The target is the ribosomal processing cysteine protease Prp from Bacillota.

Target sequence: MLKVQLLRKHDEPDLADPGRVPVGILVGFKVLGHAGFAEHGQDIVCAGVSALAQGALLGLQDVLGDKVSFRKQPGYLEVELDVKDAGELAPRTVLRTLELGLLSIARAYSTYIDVAYQDID

Starting nanobody (VHH), numbered sequentially along the chain: EVQLVESGGGLVQAGGSLRLSCAASGFTVSGYAMYWYRQAPGKQRVVVASITLKGHKYYSNSVKGRFTISRDNAKNTVYLQMNSLKPEDTAVYYCAREEVEDGEVSLHWGQGTQVTVSS

Here is the predicted structure of the unmutated complex.
């Protein structure tokens, strides 16, 4: 089973729109998986998740350069941004696209992938 | 060889402060998520605080506002500043680093340092 953690910073209550529910912004993500994905169906999920996650890293690096922190090993990818950078339109859109794609995969293939949020202070 | 060595524990009265240090060798602390755990007598080891690659911090609800995790990349050391200590903070405190092998995540532990808070 692939495990995805989306790192989320909760915003402060929006005083300009007090009826709006506070939402978090994504500041990073982790993808963990078993080495040697060989099981039927699991290969498709691993390929989809890998394409989304590696594509997101590339897109973030294109916009932010060396401001993107990451650690990459077999079966493991971790990517992080400063909160300031994650709030900018381009990186925020990249991470939101990743989030939506991963949730769509998890909805279709729930036995192969777990998507969870890690809230940071 | 990866090593984590905790220090700074001891006996302190309730309301007091201690600063724990975790000296790391064999890797660079800025490249890894680093954790402080604690284990109270008769209980499971639980996370207290963590610091990510970019310095994002997490605290358990029981210590939020009283404890501060930090790191000094030049000294390759992670710290836990513990203020307003309570008897329930009595535990062995462990520094830990994430390890990844064959797509699985585990923790590399230090030896631990005892913190005892008297009333």
């Amino acid at each position: 089973m692939l495990k995805v953690q989306l790192l989320r910073k909760h915003d402060e209550p929006d005083l300009a729109d007090p009826g709006r529910v506070p939402v978090g912004i994504l500041v990073g993500f982790k993808v963990l998986g078993h080495a040697g994905f060989a099981e039927h169906g699991q290969d498709i999920v691993c390929a989809g998740v890998s394409a989304l996650a590696q594509g997101a890293l590339l897109g973030l690096q294109d916009v932010l350069g060396d401001k993107v922190s990451f650690r990459k090993q077999p079966g493991y990818l971790e990517v992080e941004l400063d909160v300031k950078d994650a709030g900018e339109l381009a990186p925020r859109t990249v991470l939101r696209t990743l989030e939506l794609g991963l949730l769509s995969i998890a909805r279709a293939y729930s036995t192969y992938i777990d998507v969870a949020y890690q809230d940071i202070d | 060889e990866v090593q984590l060595v905790e220090s700074g524990g001891g006996l302190v009265q309730a309301g007091g402060s201690l600063r724990l240090s975790c000296a790391a060798s064999g890797f660079t602390v800025s490249g890894y998520a680093m954790y402080w755990y604690r284990q109270a007598p008769g209980k499971q080891r639980v996370v207290v605080a963590s610091i990510t690659l970019k310095g994002h911090k997490y605290y358990s609800n029981s210590v939020k506002g009283r404890f501060t995790i930090s790191r000094d990349n030049a000294k390759n050391t992670v710290y836990l500043q513990m203020n307003s200590l309570k008897p329930e903070d009595t535990a062995v405190y462990y520094c830990a680093r994430e390890e990844v092998e064959d797509g699985e995540v585990s923790l590399h532990w230090g030896q631990g340092t005892q913190v005892t808070v008297s009333s």

All structures and changes in binding described here are computed predictions, not measurements.

## Variant 1: K54N

Q: The starting nanobody is the first parent. What does K54N do in its CDR2?

A: Computed binding goes down. K54 forms a salt bridge with target D82, hydrogen-bonds to the target's K67 backbone and lies against S69, E80 and L81. The shorter, neutral asparagine cannot form a salt bridge, which may explain the loss, but the variant cannot be placed reliably on the target.

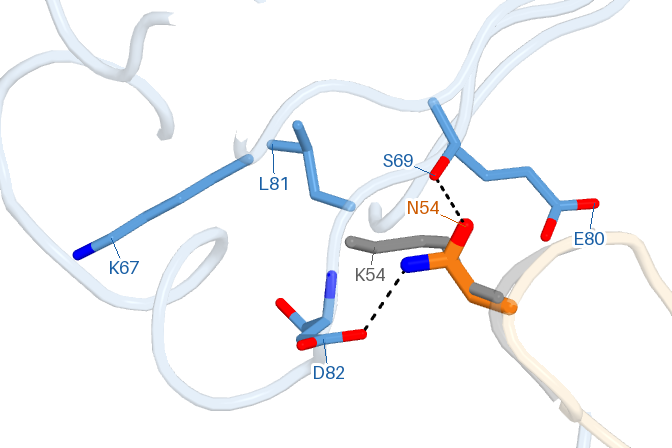
K54N near target K67, E80 and D82, with the old side chain gray, the new one orange and target residues blue. Throughout, dashed lines are the polar contacts of just the one model drawn; the text goes by what most predictions agree on, which may be fewer bonds.

## Variant 2: Y58I

Q: How does the CDR2 mutation Y58I fare?

A: It ranks far better and becomes the parent. Y58 only grazes target D119 and D121, whereas I58 settles against target Q118 and I120. A compact, branched hydrocarbon seems to fit this patch well enough to outweigh a lost hydrogen bond between the binder's Y59 backbone and target D121.

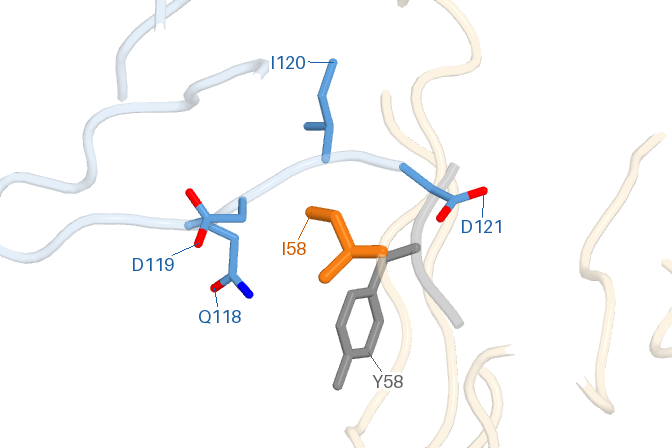
Y58I beside target Q118, D119, I120 and D121.

## Variant 3: Y32H and A33W

Q: What happens when CDR1 takes both Y32H and A33W?

A: Computed binding goes up, and both mutations are carried forward. A33 has no lasting contact, but W33 rests on target L7, K30 and E78 and hydrogen-bonds to E78 and E80. Binder H56 also gains contact with target V27, while H32 keeps little of the tyrosine's packing on target R71. Tryptophan's broad ring and NH group are the likelier source of the gain, though the two mutations are not separated here.

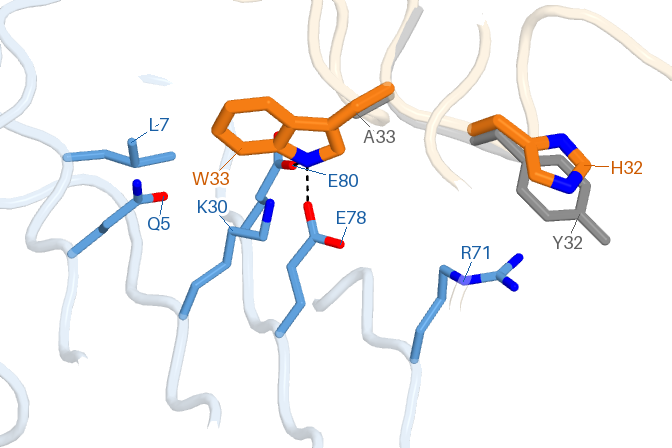
Y32H and A33W with target L7, K30, R71, E78 and E80.

## Variant 4: W33Q and E104T

Q: How does W33Q in CDR1, with E104T in CDR3, compare with the parent?

A: It is inferior by the score. Q33 hydrogen-bonds to target K30 but gives up the ring's packing and its bonds to target E78 and E80. T104 loses the glutamate's hydrogen bond and packing with target H34. Either loss could account for the drop.

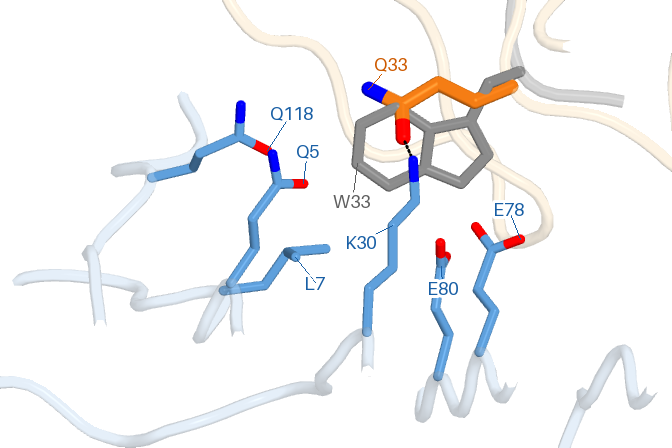
W33Q among target L7, K30, E78 and E80.

## Variant 5: K57A and I58E

Q: What follows from K57A and I58E, side by side in CDR2?

A: The variant is expected to be a far weaker binder. In the parent, K57 bonds backbone to backbone with target D121, and I58 leans on target I120. No trustworthy pose emerges to show the new contacts. Removing a positive charge and adding a negative one near the target's acidic C-terminus is a plausible cause.

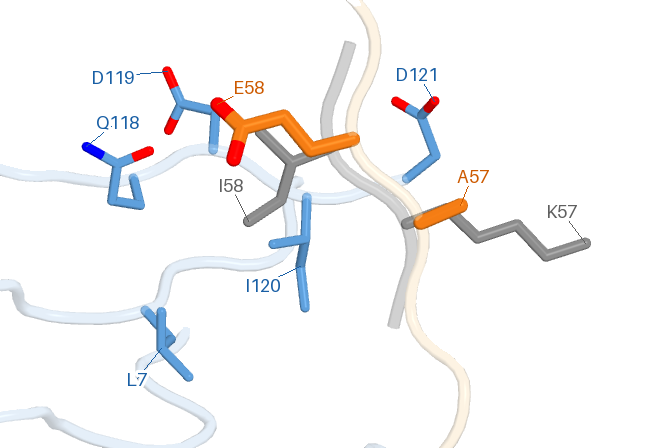
K57A and I58E near target D119, I120 and D121.

## Variant 6: I58H and D102W

Q: Where does I58H in CDR2, plus D102W in CDR3, rank?

A: Far worse than the parent. H58 trades packing on target I120 for a hydrogen bond to the target's D119 backbone. W102 bonds through its backbone to target H34, which D102 only brushes, and binder Y59 and K64 regain polar contacts with target D121. These additions apparently do not replace the isoleucine's hydrophobic fit, though W102 may carry its own cost.

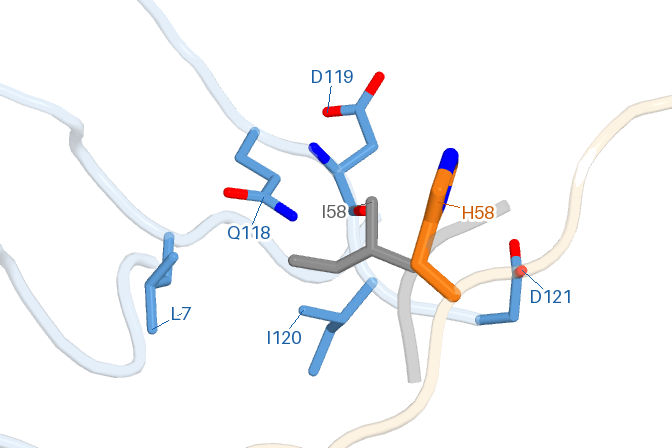
I58H alongside target Q118, D119, I120 and D121.

## Variant 7: W33A and L53I

Q: What is the effect of W33A in CDR1 together with L53I in CDR2?

A: Computed binding goes down sharply. A33 keeps none of the tryptophan's steady contacts with target L7, K30, E78 and E80. L53 lies against target E78 and E80 and bonds to E80 through its backbone, while I53 hardly reaches either. Losing the large ring probably matters, and isoleucine's branching near the backbone may add to the penalty.

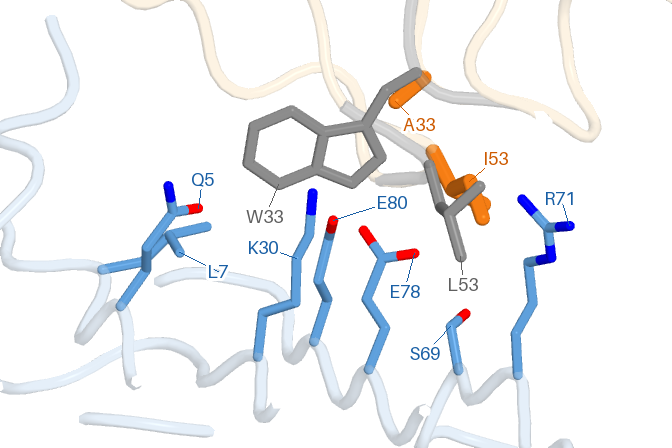
W33A and L53I with target L7, K30, E78 and E80.

## Variant 8: I58D and G103S

Q: How do I58D in CDR2 and G103S in CDR3 change the prediction?

A: By the score, this pair is far inferior. D58 abandons the packing on target I120 and brings a negative charge close to target D121. G103 has a backbone hydrogen bond to target P74, whereas S103 only skims the nearby surface. Both charge repulsion and a disturbed loop may contribute.

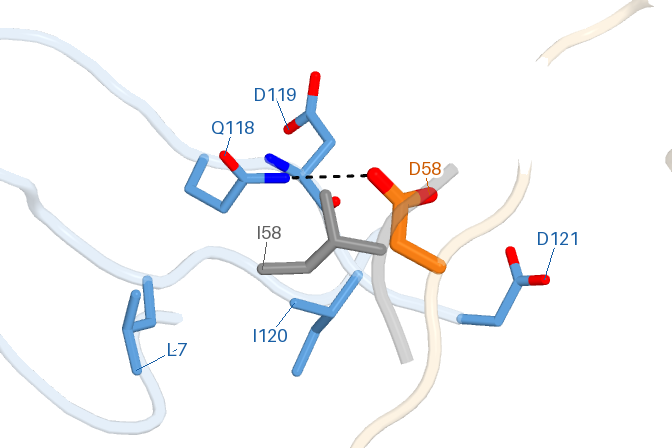
I58D next to target D119, I120 and D121.

## Variant 9: T52R and H56K

Q: What if CDR2 receives two positive side chains, through T52R and H56K?

A: The variant ranks far worse. Parent T52 hydrogen-bonds to target E80, while H56 touches target V27 and I120 and bonds to the L81 backbone. The long replacements may not fit where these compact residues sit, despite the acidic surroundings. The variant's pose is too uncertain to confirm this.

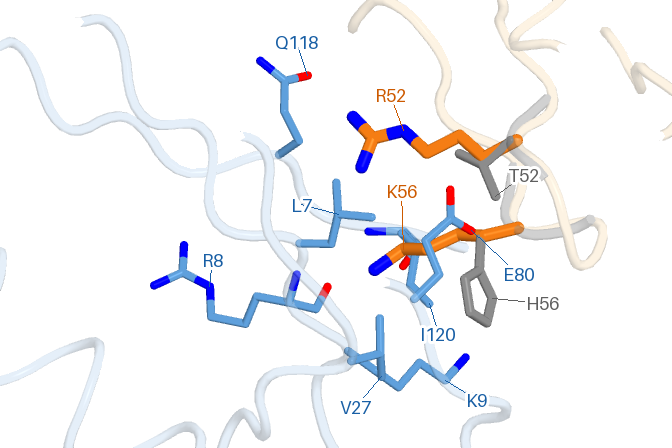
T52R and H56K, laid onto the parent's pose, near target V27, E80 and I120.

## Variant 10: K54N and K57W

Q: How does K54N behave when paired with K57W in CDR2?

A: A much weaker binder is expected. N54 hydrogen-bonds to target S69 and D82 but lacks the lysine's salt bridge and much of its packing. W57 preserves the backbone bond to target D121. Losing two positive charges near acidic target residues may be the problem, and binder H56 also slips off target V27.

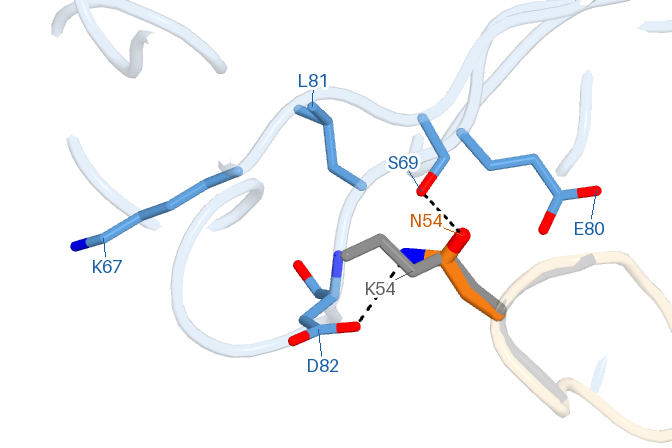
K54N with target K67, S69, E80, L81 and D82.

## Variant 11: T52Y and I58E

Q: What comes of combining T52Y and I58E in CDR2?

A: Computed binding drops steeply. A bulky ring replaces the small threonine that bonds to target E80, and a carboxylate replaces the hydrocarbon on target I120. Crowding and charge mismatch are reasonable guesses, but there is no dependable pose to check them against.

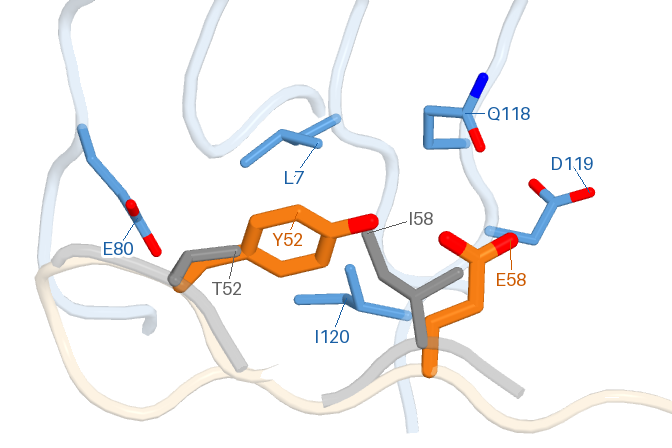
T52Y and I58E near target L7, E80 and I120.

## Variant 12: E98R

Q: What does the charge reversal E98R do in CDR3?

A: It ranks far worse. E98 forms a salt bridge with target K30 while sitting near the like-charged target E78. R98 reverses this, pairing with E78 and facing the positive K30, and still hydrogen-bonds to target Y76. Binder W33 also loses its packing on K30, suggesting that this lysine is the more valuable partner.

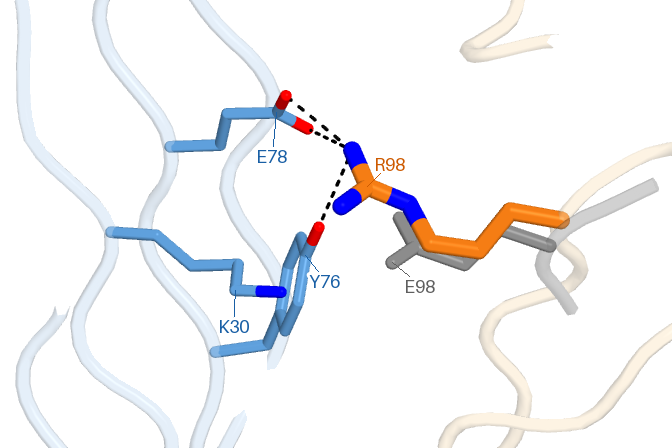
E98R beside target K30, Y76 and E78.

## Variant 13: W33H

Q: How does a smaller ring, from W33H alone, fare in CDR1?

A: It is inferior by the score. H33 makes only glancing contact with target K30 and E78, losing the packing on L7 and the hydrogen bonds to E78 and E80. Histidine can also donate a hydrogen bond, but it appears too small to span these strand residues.

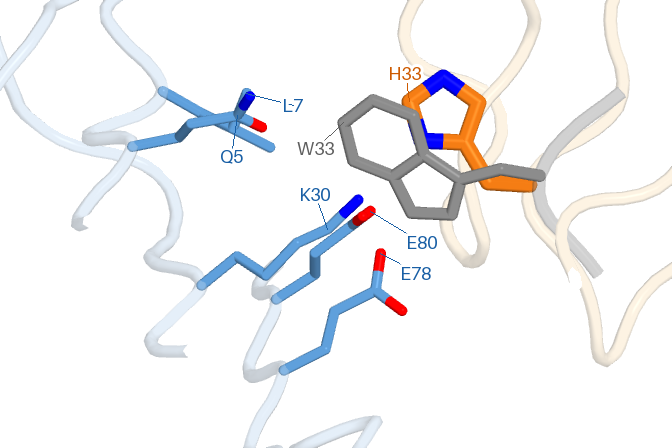
W33H among target L7, K30, E78 and E80.

## Variant 14: V100I and V105E

Q: What happens with V100I and V105E in CDR3?

A: This variant is expected to be a stronger binder and becomes the parent. I100 keeps the valine's packing on target Q73 and Y76 and adds a backbone hydrogen bond to Q73. E105 exchanges packing on target L32 and Y76 for a salt bridge with K30. Either gain, or both, may outweigh that lost packing and the broken hydrogen bond from binder E98 to target Y76.

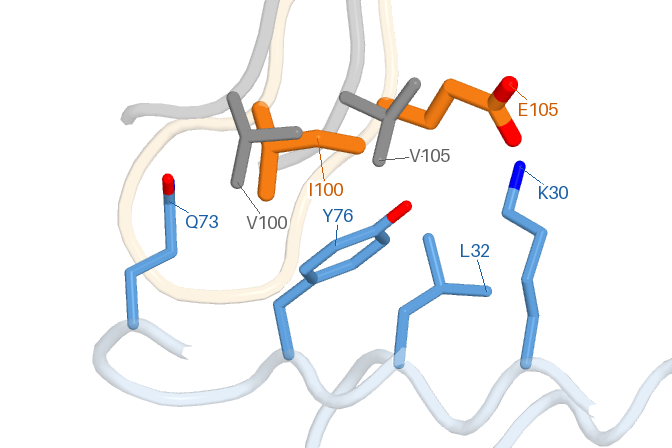
V100I and V105E with target K30, L32, Q73 and Y76.

## Variant 15: I58N

Q: What does I58N do on its own in CDR2?

A: Computed binding goes down by a large margin. N58 hydrogen-bonds to target Q118 and the D119 backbone but no longer rests on I120. Farther away, binder G103 loses its bond to target P74. Since asparagine is close to isoleucine in size, the result suggests that nonpolar packing is worth more here than extra hydrogen bonds.

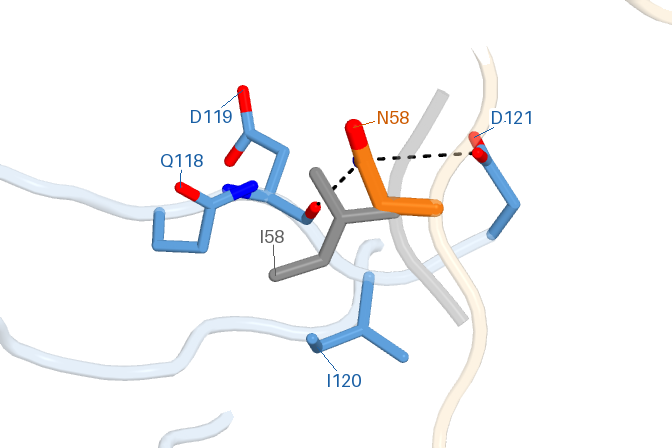
I58N beside target Q118, D119 and I120.

## Variant 16: W33Y and D102Y

Q: How do two tyrosines, from W33Y in CDR1 and D102Y in CDR3, compare with the parent?

A: The pair ranks worse. Y33 still lies on target K30 and E78 and hydrogen-bonds to E78 and E80, but it misses L7. Binder position 102 scarcely meets the target before or after. The lost hydrophobic contact is the likelier cause, although neither mutation is tested alone.

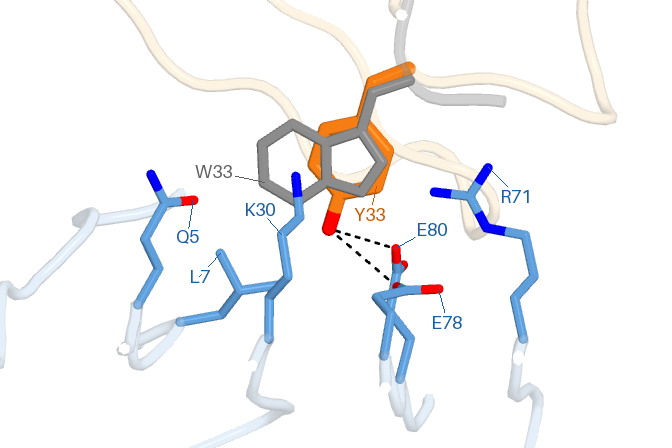
W33Y near target L7, K30, E78 and E80.

## Variant 17: G103I

Q: What does adding a side chain through G103I do to CDR3?

A: A weaker binder is predicted. G103 makes backbone-to-backbone hydrogen bonds with target loop residues G33 and P74. I103 instead presses against target G33, H34 and G75. Glycine's small size and flexibility probably allow the close approach that those bonds need.

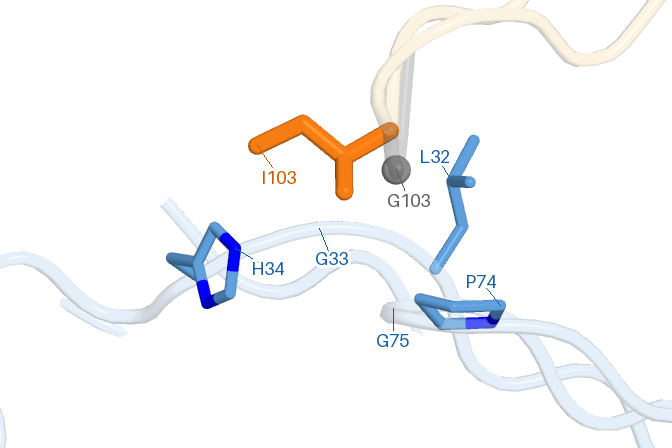
G103I with target G33, H34, P74 and G75.

## Variant 18: L53A

Q: What is the result of shortening a CDR2 side chain with L53A?

A: Computed binding is essentially unchanged, and the parent keeps L53. A53 loses the leucine's packing on target E78 and E80 but retains the backbone hydrogen bond to E80, and binder T52 now packs against that residue. The backbone bond may matter more here than side-chain bulk.

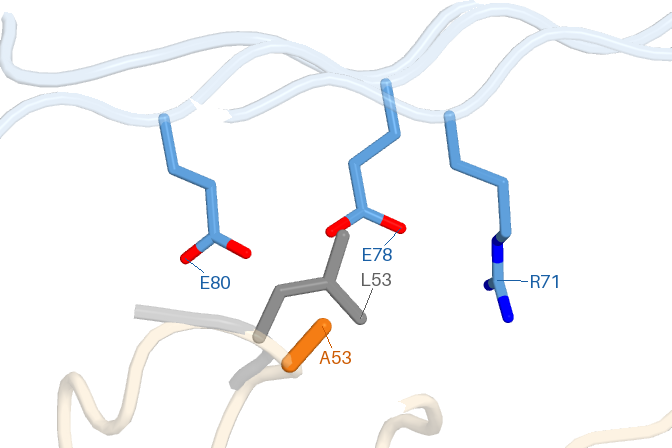
L53A beside target R71, E78 and E80.

## Variant 19: H32D and G103V

Q: How does H32D in CDR1 fare with G103V in CDR3?

A: By the score, it is inferior to the parent. D32 turns a hydrogen bond with target R71 into a salt bridge. V103 touches target G33, H34 and G75 but forfeits glycine's backbone bonds, and binder I100 loses its bond to target Q73. The resemblance to G103I points toward the valine, leaving the effect of D32 unresolved.

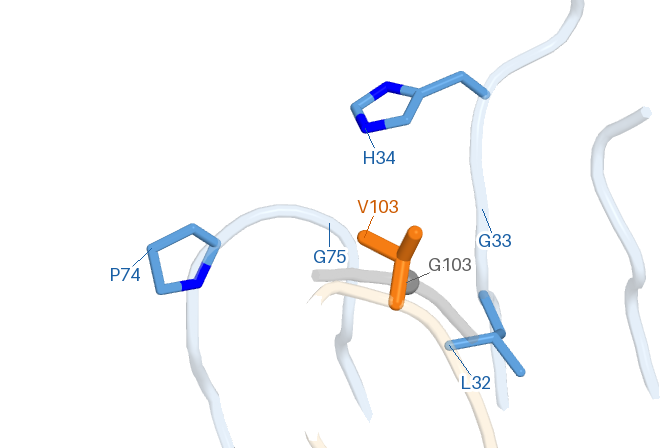
G103V with target G33, H34, P74 and G75.

## What the predictions favor

The best design is variant 14, which carries Y32H, A33W, Y58I, V100I and V105E. It ranks far better than the starting nanobody, and its interface is predicted with confidence.

Final sequence: EVQLVESGGGLVQAGGSLRLSCAASGFTVSGHWMYWYRQAPGKQRVVVASITLKGHKIYSNSVKGRFTISRDNAKNTVYLQMNSLKPEDTAVYYCAREEIEDGEESLHWGQGTQVTVSS

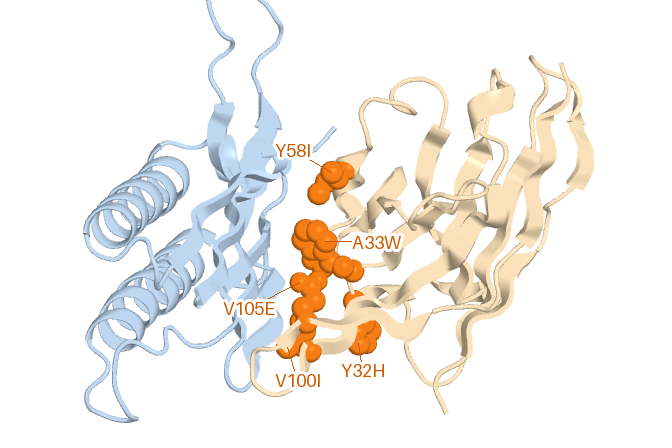
The whole final complex, with the target pale blue, the binder pale orange and side chains that differ from the start as orange spheres.

The predictions favor two packing anchors on the binder. One is isoleucine at 58, against target I120, where every design with tyrosine or a polar or acidic replacement ranks far below its isoleucine counterpart. The other is tryptophan at 33, spanning target L7, K30 and E78, which none of the smaller residues tried can match.

Around these, the predictions favor keeping CDR2's compact T52 and H56 and its long, positive K54 near target D82. Position 53 tolerates alanine, with its backbone bond to target E80 intact. In CDR3, the favored arrangement has acidic E98 and E105 facing target K30, I100 on target Q73 and Y76, and glycine at 103, although I100 and E105 are supported only as a pair.

The changes to avoid are a positive charge at 98, a side chain at 103, a smaller residue at 33 and any trade of nonpolar packing for hydrogen bonds at 58.